The target is a DUF4145 domain-containing protein from Eubacteriales, possibly a single domain of the full protein, and the binder is a 115-residue nanobody (VHH).

Target sequence: MTHYLDRIWLYSEFYGEHLRISVQLHEDGNSYAAFLLLFNILELLCKSLKESDDGNVVSDIKWMLDNALITPEEEAFLNGQDGIRKIRNIMTHRNLYEYCFEDDGIVYSFANSETWDIAYANYAPHIIEIMYNAIVNKG

Starting nanobody: EVQLVESGGGLVQAGESLRLSCAASGSSSRPAVMGWYRQPPGKQREGVAAIGSRGNGQYAESVKGRFAISKANAKNTVYLQMNSLRPEDTAVYYCKVIIRLETYWGQGTQVTVSS

Structure prediction before any mutation:
Amino acid sequence: MTHYLDRIWLYSEFYGEHLRISVQLHEDGNSYAAFLLLFNILELLCKSLKESDDGNVVSDIKWMLDNALITPEEEAFLNGQDGIRKIRNIMTHRNLYEYCFEDDGIVYSFANSETWDIAYANYAPHIIEIMYNAIVNKG
Amino acid sequence: EVQLVESGGGLVQAGESLRLSCAASGSSSRPAVMGWYRQPPGKQREGVAAIGSRGNGQYAESVKGRFAISKANAKNTVYLQMNSLRPEDTAVYYCKVIIRLETYWGQGTQVTVSS
Repeated sequence: MTHYLDRIWLYSEFYGEHLRISVQLHEDGNSYAAFLLLFNILELLCKSLKESDDGNVVSDIKWMLDNALITPEEEAFLNGQDGIRKIRNIMTHRNLYEYCFEDDGIVYSFANSETWDIAYANYAPHIIEIMYNAIVNKG
Repeated sequence: EVQLVESGGGLVQAGESLRLSCAASGSSSRPAVMGWYRQPPGKQREGVAAIGSRGNGQYAESVKGRFAISKANAKNTVYLQMNSLRPEDTAVYYCKVIIRLETYWGQGTQVTVSS
């Protein structure tokens, strides 16, 4: 994990520092806030790699695939409707009290703050890895 | 290096109880997430219970009301109290601990429930 964050920091001190803050928020038990910050940095990084403010995060992630910055599997992970994209939509547009996710047979309500600990731990490492891969592939 | 020490497994009869424990050592950071998983004979590993920073447990439907997960933060130890055990609870039970976004697995402890 640390090496991904250090390399992102070399691309952008601002993005690297705020991803470190996101991880620290999670370690301190503030995982909903950690996830909000993580998604915000992902969106900003996409704009920086694309060098354009046009489009939304879904289209920007597709742009990264189309430009060989990420793999089809990584694009599907970020844009798939039953994973990260669903979580982003719940956080911004939905009544989180009505939603849950299932992982390995355990059902987690988004209304419980513990759920965000589990979700962040399950998803954040791969999100950060994809951000790292996109930076490296951009050159 | 992080090390996990699991204990509490064994052979019991249906309806009896067992308590599993898993102590994490070798890190100055507290685990953000701890959990219990099991692998029944001939099946894939499945989640049993998980506990996060607030100390509230989340459970697989098959164990709700019978199992209780808890932790002792001062000891970096997670527990699984298993009550009203059934033959279908027979499995190797693994603890999982996440410290600074790194996942650690215990070696597993056998739980066998006879009818």

Numbering is sequential along each chain, with no antibody scheme applied. The site is largely helical. In the starting model, the nanobody's CDR2 meets target E114, D117 and the strand residue Y108. CDR1 touches target H26, D117 and I118, CDR3 reaches a patch around target V23, Y120 and A121, and the framework meets target D104.

Nothing here is measured in a lab: structures are predicted, and each effect is judged computationally. Each candidate makes substitutions in the running best nanobody and is compared with it.

## Candidate 1: G52→E, S53→K

In CDR2, G52 and S53 both hydrogen-bond through their backbones to target E114, and S53 also bonds to target D117. The pair of substitutions is predicted to be strongly deleterious. No reliable complex emerges. Long, charged side chains may crowd this close backbone approach, but neither can be blamed alone.

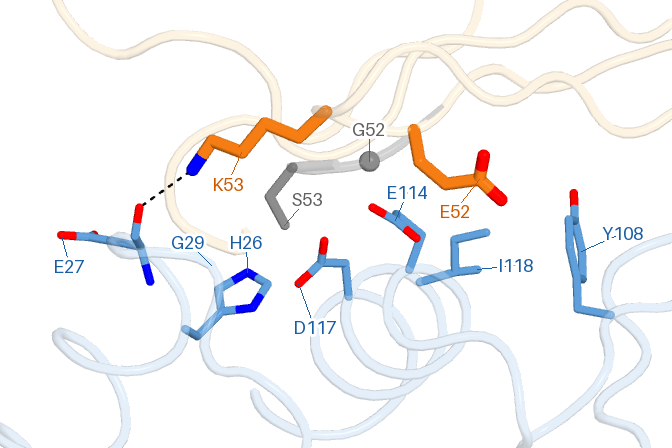
G52→E and S53→K near target E114 and D117, with old side chains in gray, new ones in orange and target residues in blue. In every panel, a dashed line is a polar contact in that particular model; a bond that most other predictions lack is treated as absent in the text.

## Candidate 2: R54→G, L101→I

R54 in CDR2 lies against target E114 and makes a backbone hydrogen bond to it, while L101 in CDR3 touches target M1, V23, H26, Y120 and P125. Predicted affinity falls sharply, and the binder's placement becomes uncertain. Glycine may loosen CDR2, or isoleucine's earlier branch may fit the hydrophobic patch poorly.

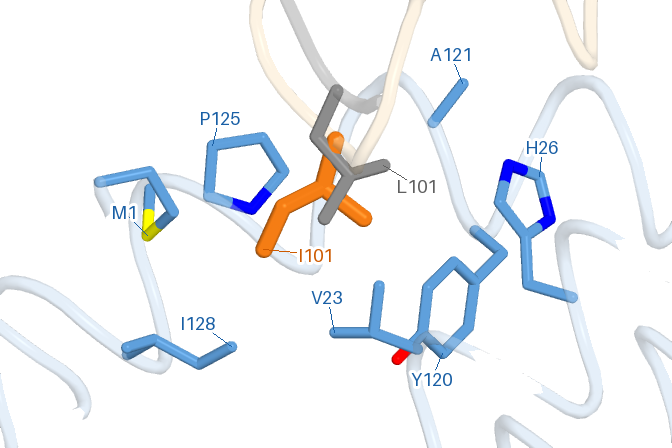
L101→I among target M1, V23, H26, Y120 and P125.

## Candidate 3: V33→N

V33 in CDR1 rests against target D117 and I118. This candidate badly underperforms in silico and yields no trustworthy pose. Asparagine is close to valine in size, so the likely cost is placing a polar amide against the nonpolar isoleucine.

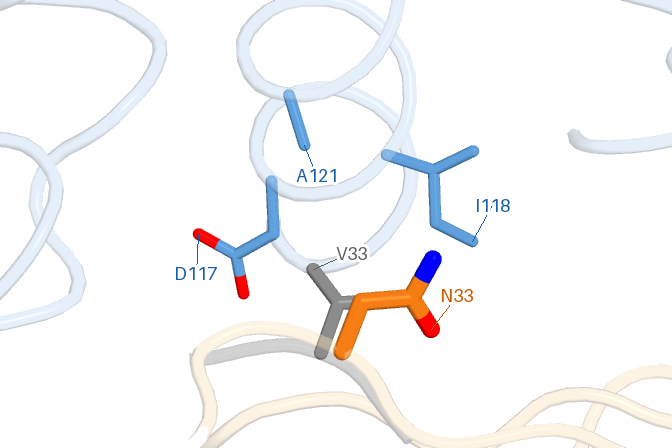
V33→N beside target D117, I118 and A121.

## Candidate 4: G52→R, Q58→H

Both positions are in CDR2, where G52's backbone bonds to target E114 and Q58 leans on target Y108. Predicted affinity is far lower, with no convincing docking. Arginine may not fit where glycine sat, although this pair cannot separate its effect from the histidine's.

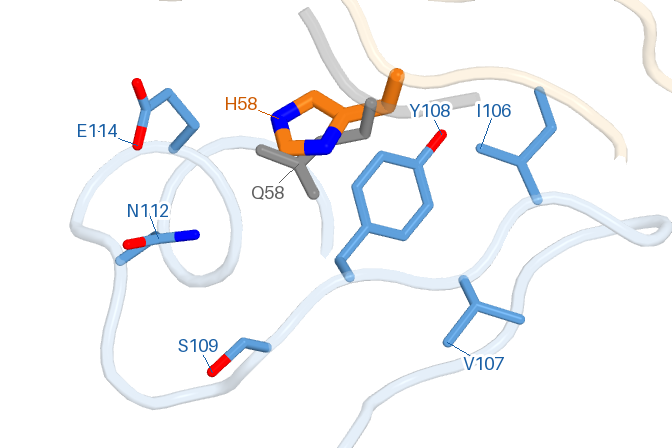
Q58→H near target I106, Y108 and E114.

## Candidate 5: G52→Y, G55→S

Both CDR2 glycines hydrogen-bond to target E114 through the backbone. Replacing them is predicted to be highly deleterious, and the model settles on no clear arrangement. Glycine allows close approaches and unusual backbone angles, and the loop may need these at either position.

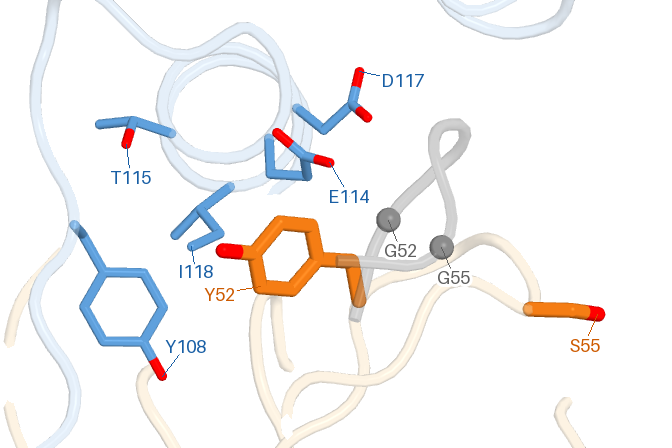
G52→Y and G55→S near target E114, D117 and I118.

## Candidate 6: S53→Y, L101→H

S53 bonds to target E114 and D117, and L101 occupies the patch around target V23 and Y120. The candidate underperforms by a wide margin in silico, without a dependable pose. A bulky ring replacing serine and a polar ring replacing leucine are both plausible causes.

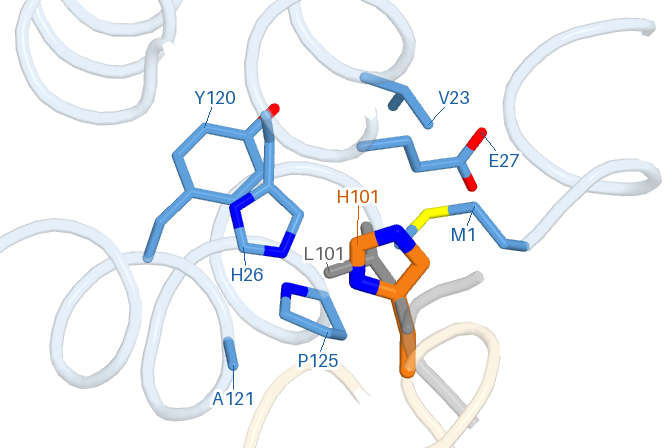
L101→H among target M1, V23, H26, Y120 and P125.

## Candidate 7: V33→Y, G52→F

V33 contacts target D117 and I118, next to where G52 bonds to target E114. Predicted affinity drops steeply, and the complex cannot be modelled with confidence. This stretch of target helix probably leaves too little room for one or both aromatic rings.

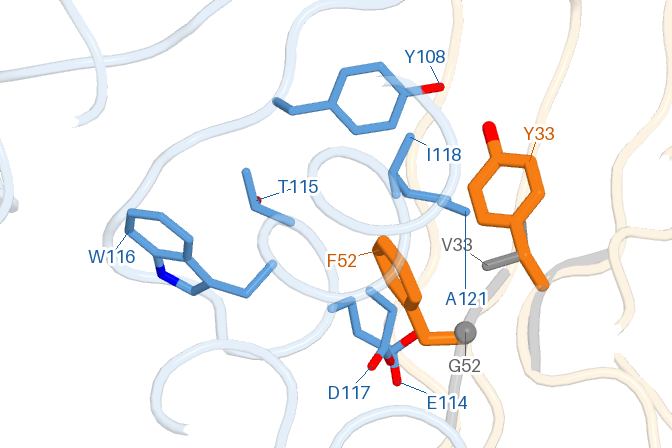
V33→Y and G52→F, laid onto the earlier design's pose, near target E114, D117 and I118.

## Candidate 8: I98→V

I98 in CDR3 sits against target A121. Shortening it is predicted to be beneficial, and this candidate becomes the running best. Valine keeps the A121 contact, while binder E102 gains a hydrogen bond to the backbone of target M1 and binder L101 loses contact with target H26. The smaller side chain may let CDR3 settle differently.

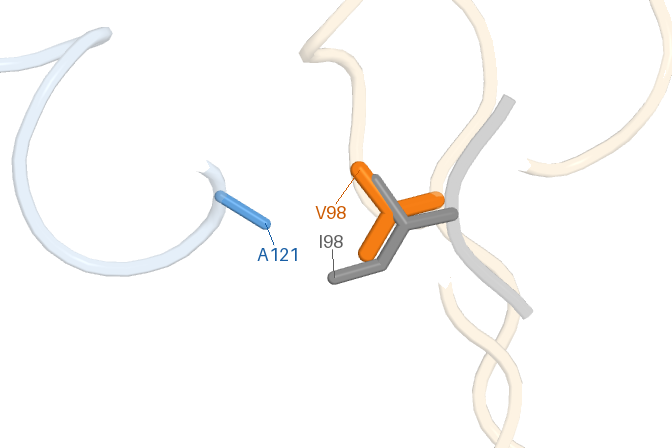
I98→V beside target A121.

## Candidate 9: V33→Y

Tyrosine now replaces V33, which touches target D117 and I118, with no accompanying substitution. Predicted affinity is much lower. The ring still reaches I118 but no longer contacts D117, and binder R54 newly touches target S113. The extra bulk probably shifts the binder against the helix.

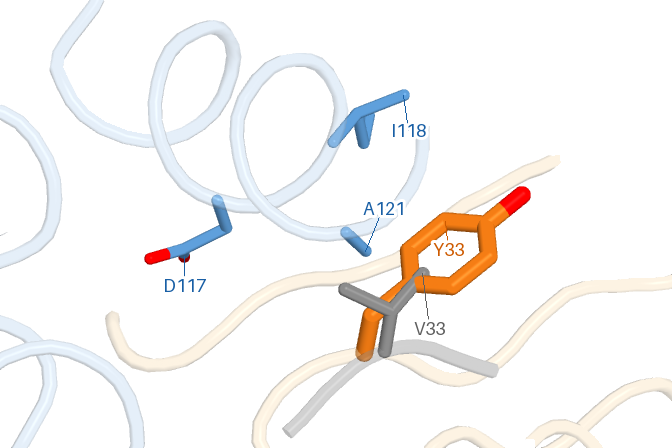
V33→Y beside target D117, I118 and A121.

## Candidate 10: Q58→H

Q58, which lies against target Y108, changes alone here. The substitution is predicted to be neutral and is not kept. Histidine retains the Y108 contact and adds a hydrogen bond to target E114, with no net benefit. This tolerance points to G52→R as the problem in candidate 4.

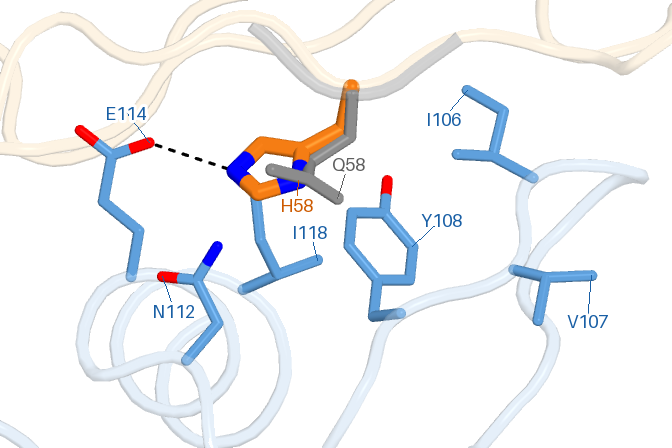
Q58→H near target Y108, E114 and I118.

## Candidate 11: G52→R

G52, with its backbone bond to target E114, is the only residue changed. Predicted affinity falls drastically, and no credible pose remains. Although arginine could complement the nearby acidic residues, it appears to lack the space, as may the other side chains tried here.

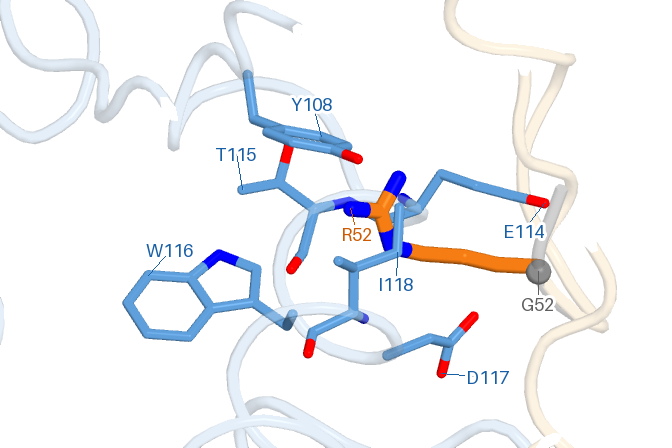
G52→R, laid onto the earlier design's pose, near target E114, D117 and I118.

## Candidate 12: A32→S, Q58→M

A32 in CDR1 touches target H26, and Q58 touches target Y108. This candidate outperforms the running best in silico and replaces it, so both substitutions carry forward alongside V98. Serine keeps the H26 contact and adds a hydrogen bond to it. Methionine spans target Y108, E114 and I118, and binder N56 gains a further hydrogen bond to E114. Better polar pairing, broader nonpolar contact or both could explain the gain.

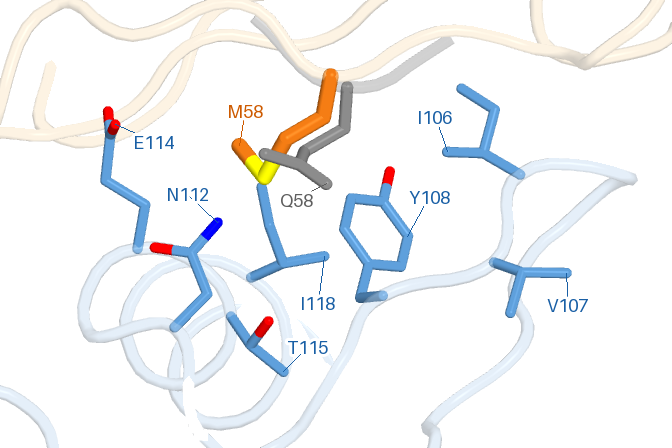
Q58→M among target Y108, E114 and I118.

## Candidate 13: N56→Q

N56 in CDR2 bonds to target E114 through both backbone and side chain. Predicted affinity is essentially unchanged, and N56 stays. Glutamine keeps the backbone bond but trades the side-chain bond for simple contact, suggesting that the latter bond is dispensable.

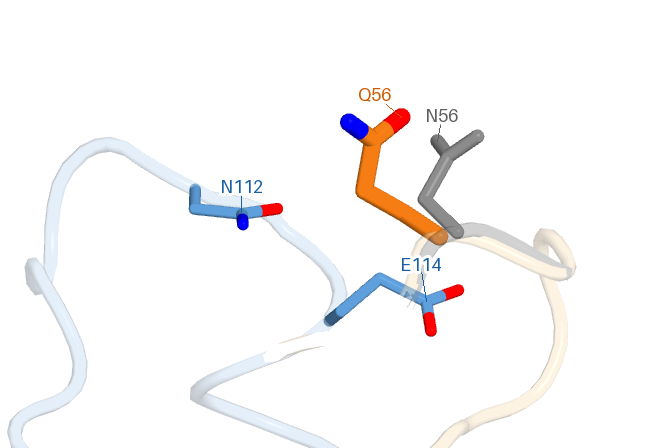
N56→Q near target N112 and E114.

## Candidate 14: G52→N, L101→H

G52 bonds to target E114, and L101 at this stage touches target M1, V23 and Y120. The combination is predicted to be severely deleterious, leaving the binding mode unresolved. Even asparagine may be too large at position 52, though histidine could also disturb the hydrophobic patch.

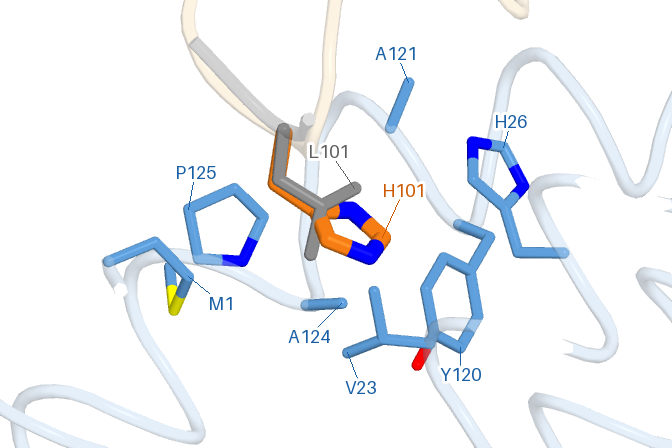
L101→H, laid onto the earlier design's pose, near target M1, V23 and Y120.

## Candidate 15: I51→S

I51 in CDR2 only grazes target E114. The candidate performs about the same in silico and is not adopted. Serine brushes target E114 and I118, binder L101 regains target H26, and binder S53 loses its backbone bond to E114. Position 51 seems peripheral to the interface.

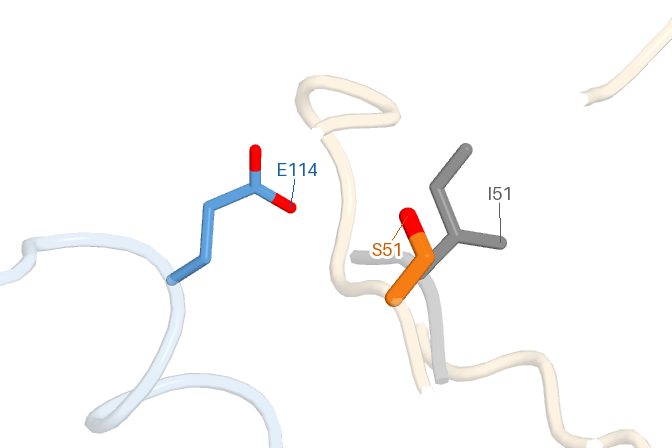
I51→S near target E114.

## Candidate 16: S32→A, G55→D

S32 touches and hydrogen-bonds to target H26, while G55's backbone bonds to target E114. Predicted affinity is lower. Alanine keeps the H26 contact without the hydrogen bond. Aspartate preserves the backbone bond, but binder N56 loses its side-chain bond to E114. The missing serine hydroxyl or repulsion between aspartate and E114 could be responsible.

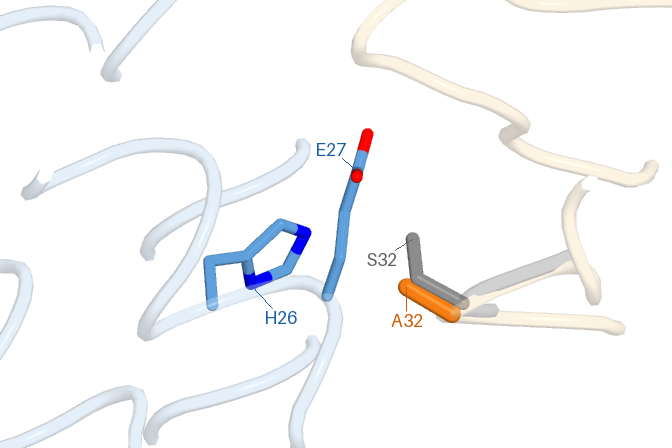
S32→A beside target H26 and E27.

## Candidate 17: V33→L

V33 still lies against target D117 and I118. With leucine in its place, the candidate underperforms in silico. Leucine touches I118 but not D117, and binder A50 loses contact with target Y108. Together with the asparagine and tyrosine results, this suggests that compact shape matters here as well as nonpolar character.

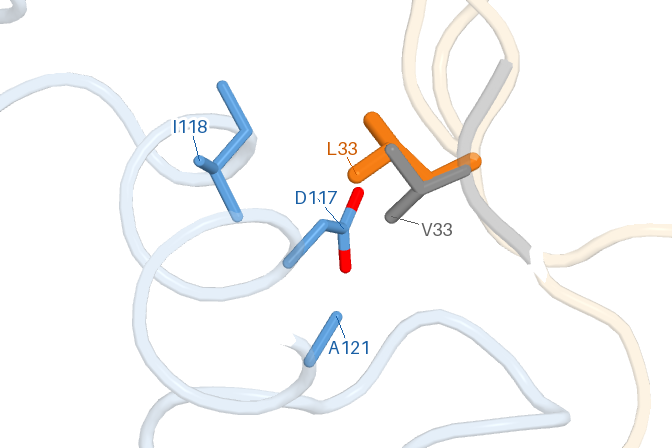
V33→L beside target D117, I118 and A121.

## The resulting design

The overall best is candidate 12, carrying A32→S, Q58→M and I98→V. Its interface is modelled with confidence, and its predicted affinity is far higher than the starting nanobody's.

Final sequence: EVQLVESGGGLVQAGESLRLSCAASGSSSRPSVMGWYRQPPGKQREGVAAIGSRGNGMYAESVKGRFAISKANAKNTVYLQMNSLRPEDTAVYYCKVVIRLETYWGQGTQVTVSS

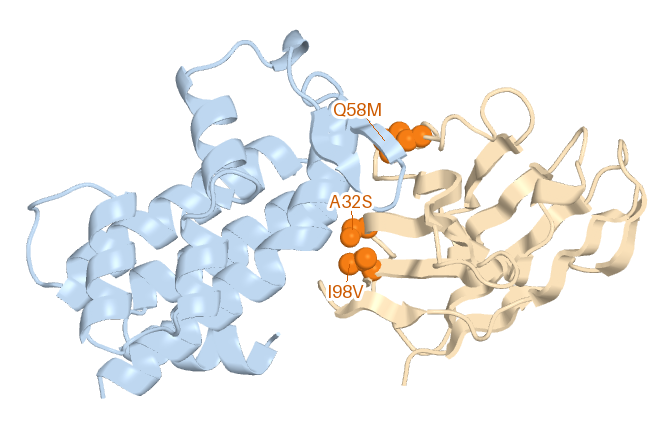
The final complex, with the target in pale blue, the binder in pale orange and side chains that differ from the start as orange spheres.

## What this target wants

The predictions favor a CDR2 whose backbone, from binder G52 to N56, wraps closely around target E114, with S53 also bonding to target D117. Glycine at position 52 looks especially important: every candidate replacing it loses a reliable pose, although only arginine is tested alone. Binder V33 suits the surface of target D117 and I118, where polar or larger replacements lower predicted affinity.

Around this core, the models prefer valine to isoleucine at binder position 98, facing target A121. They also favor the combination of a small hydrogen-bonding serine at 32, facing target H26, and a flexible, nonpolar methionine at 58, across target Y108 and I118. Binder L101 covers target M1, V23 and Y120, while framework Y37 and G47 hold target D104.

Binder positions 51 and 56 tolerate the substitutions tried. S53, R54, G55 and L101 change only in pairs that underperform, so keeping them is prudent, though their individual importance is unresolved. Above all, the predictions argue against adding bulk at binder positions 33 and 52, and against assuming that an extra hydrogen bond alone improves a design.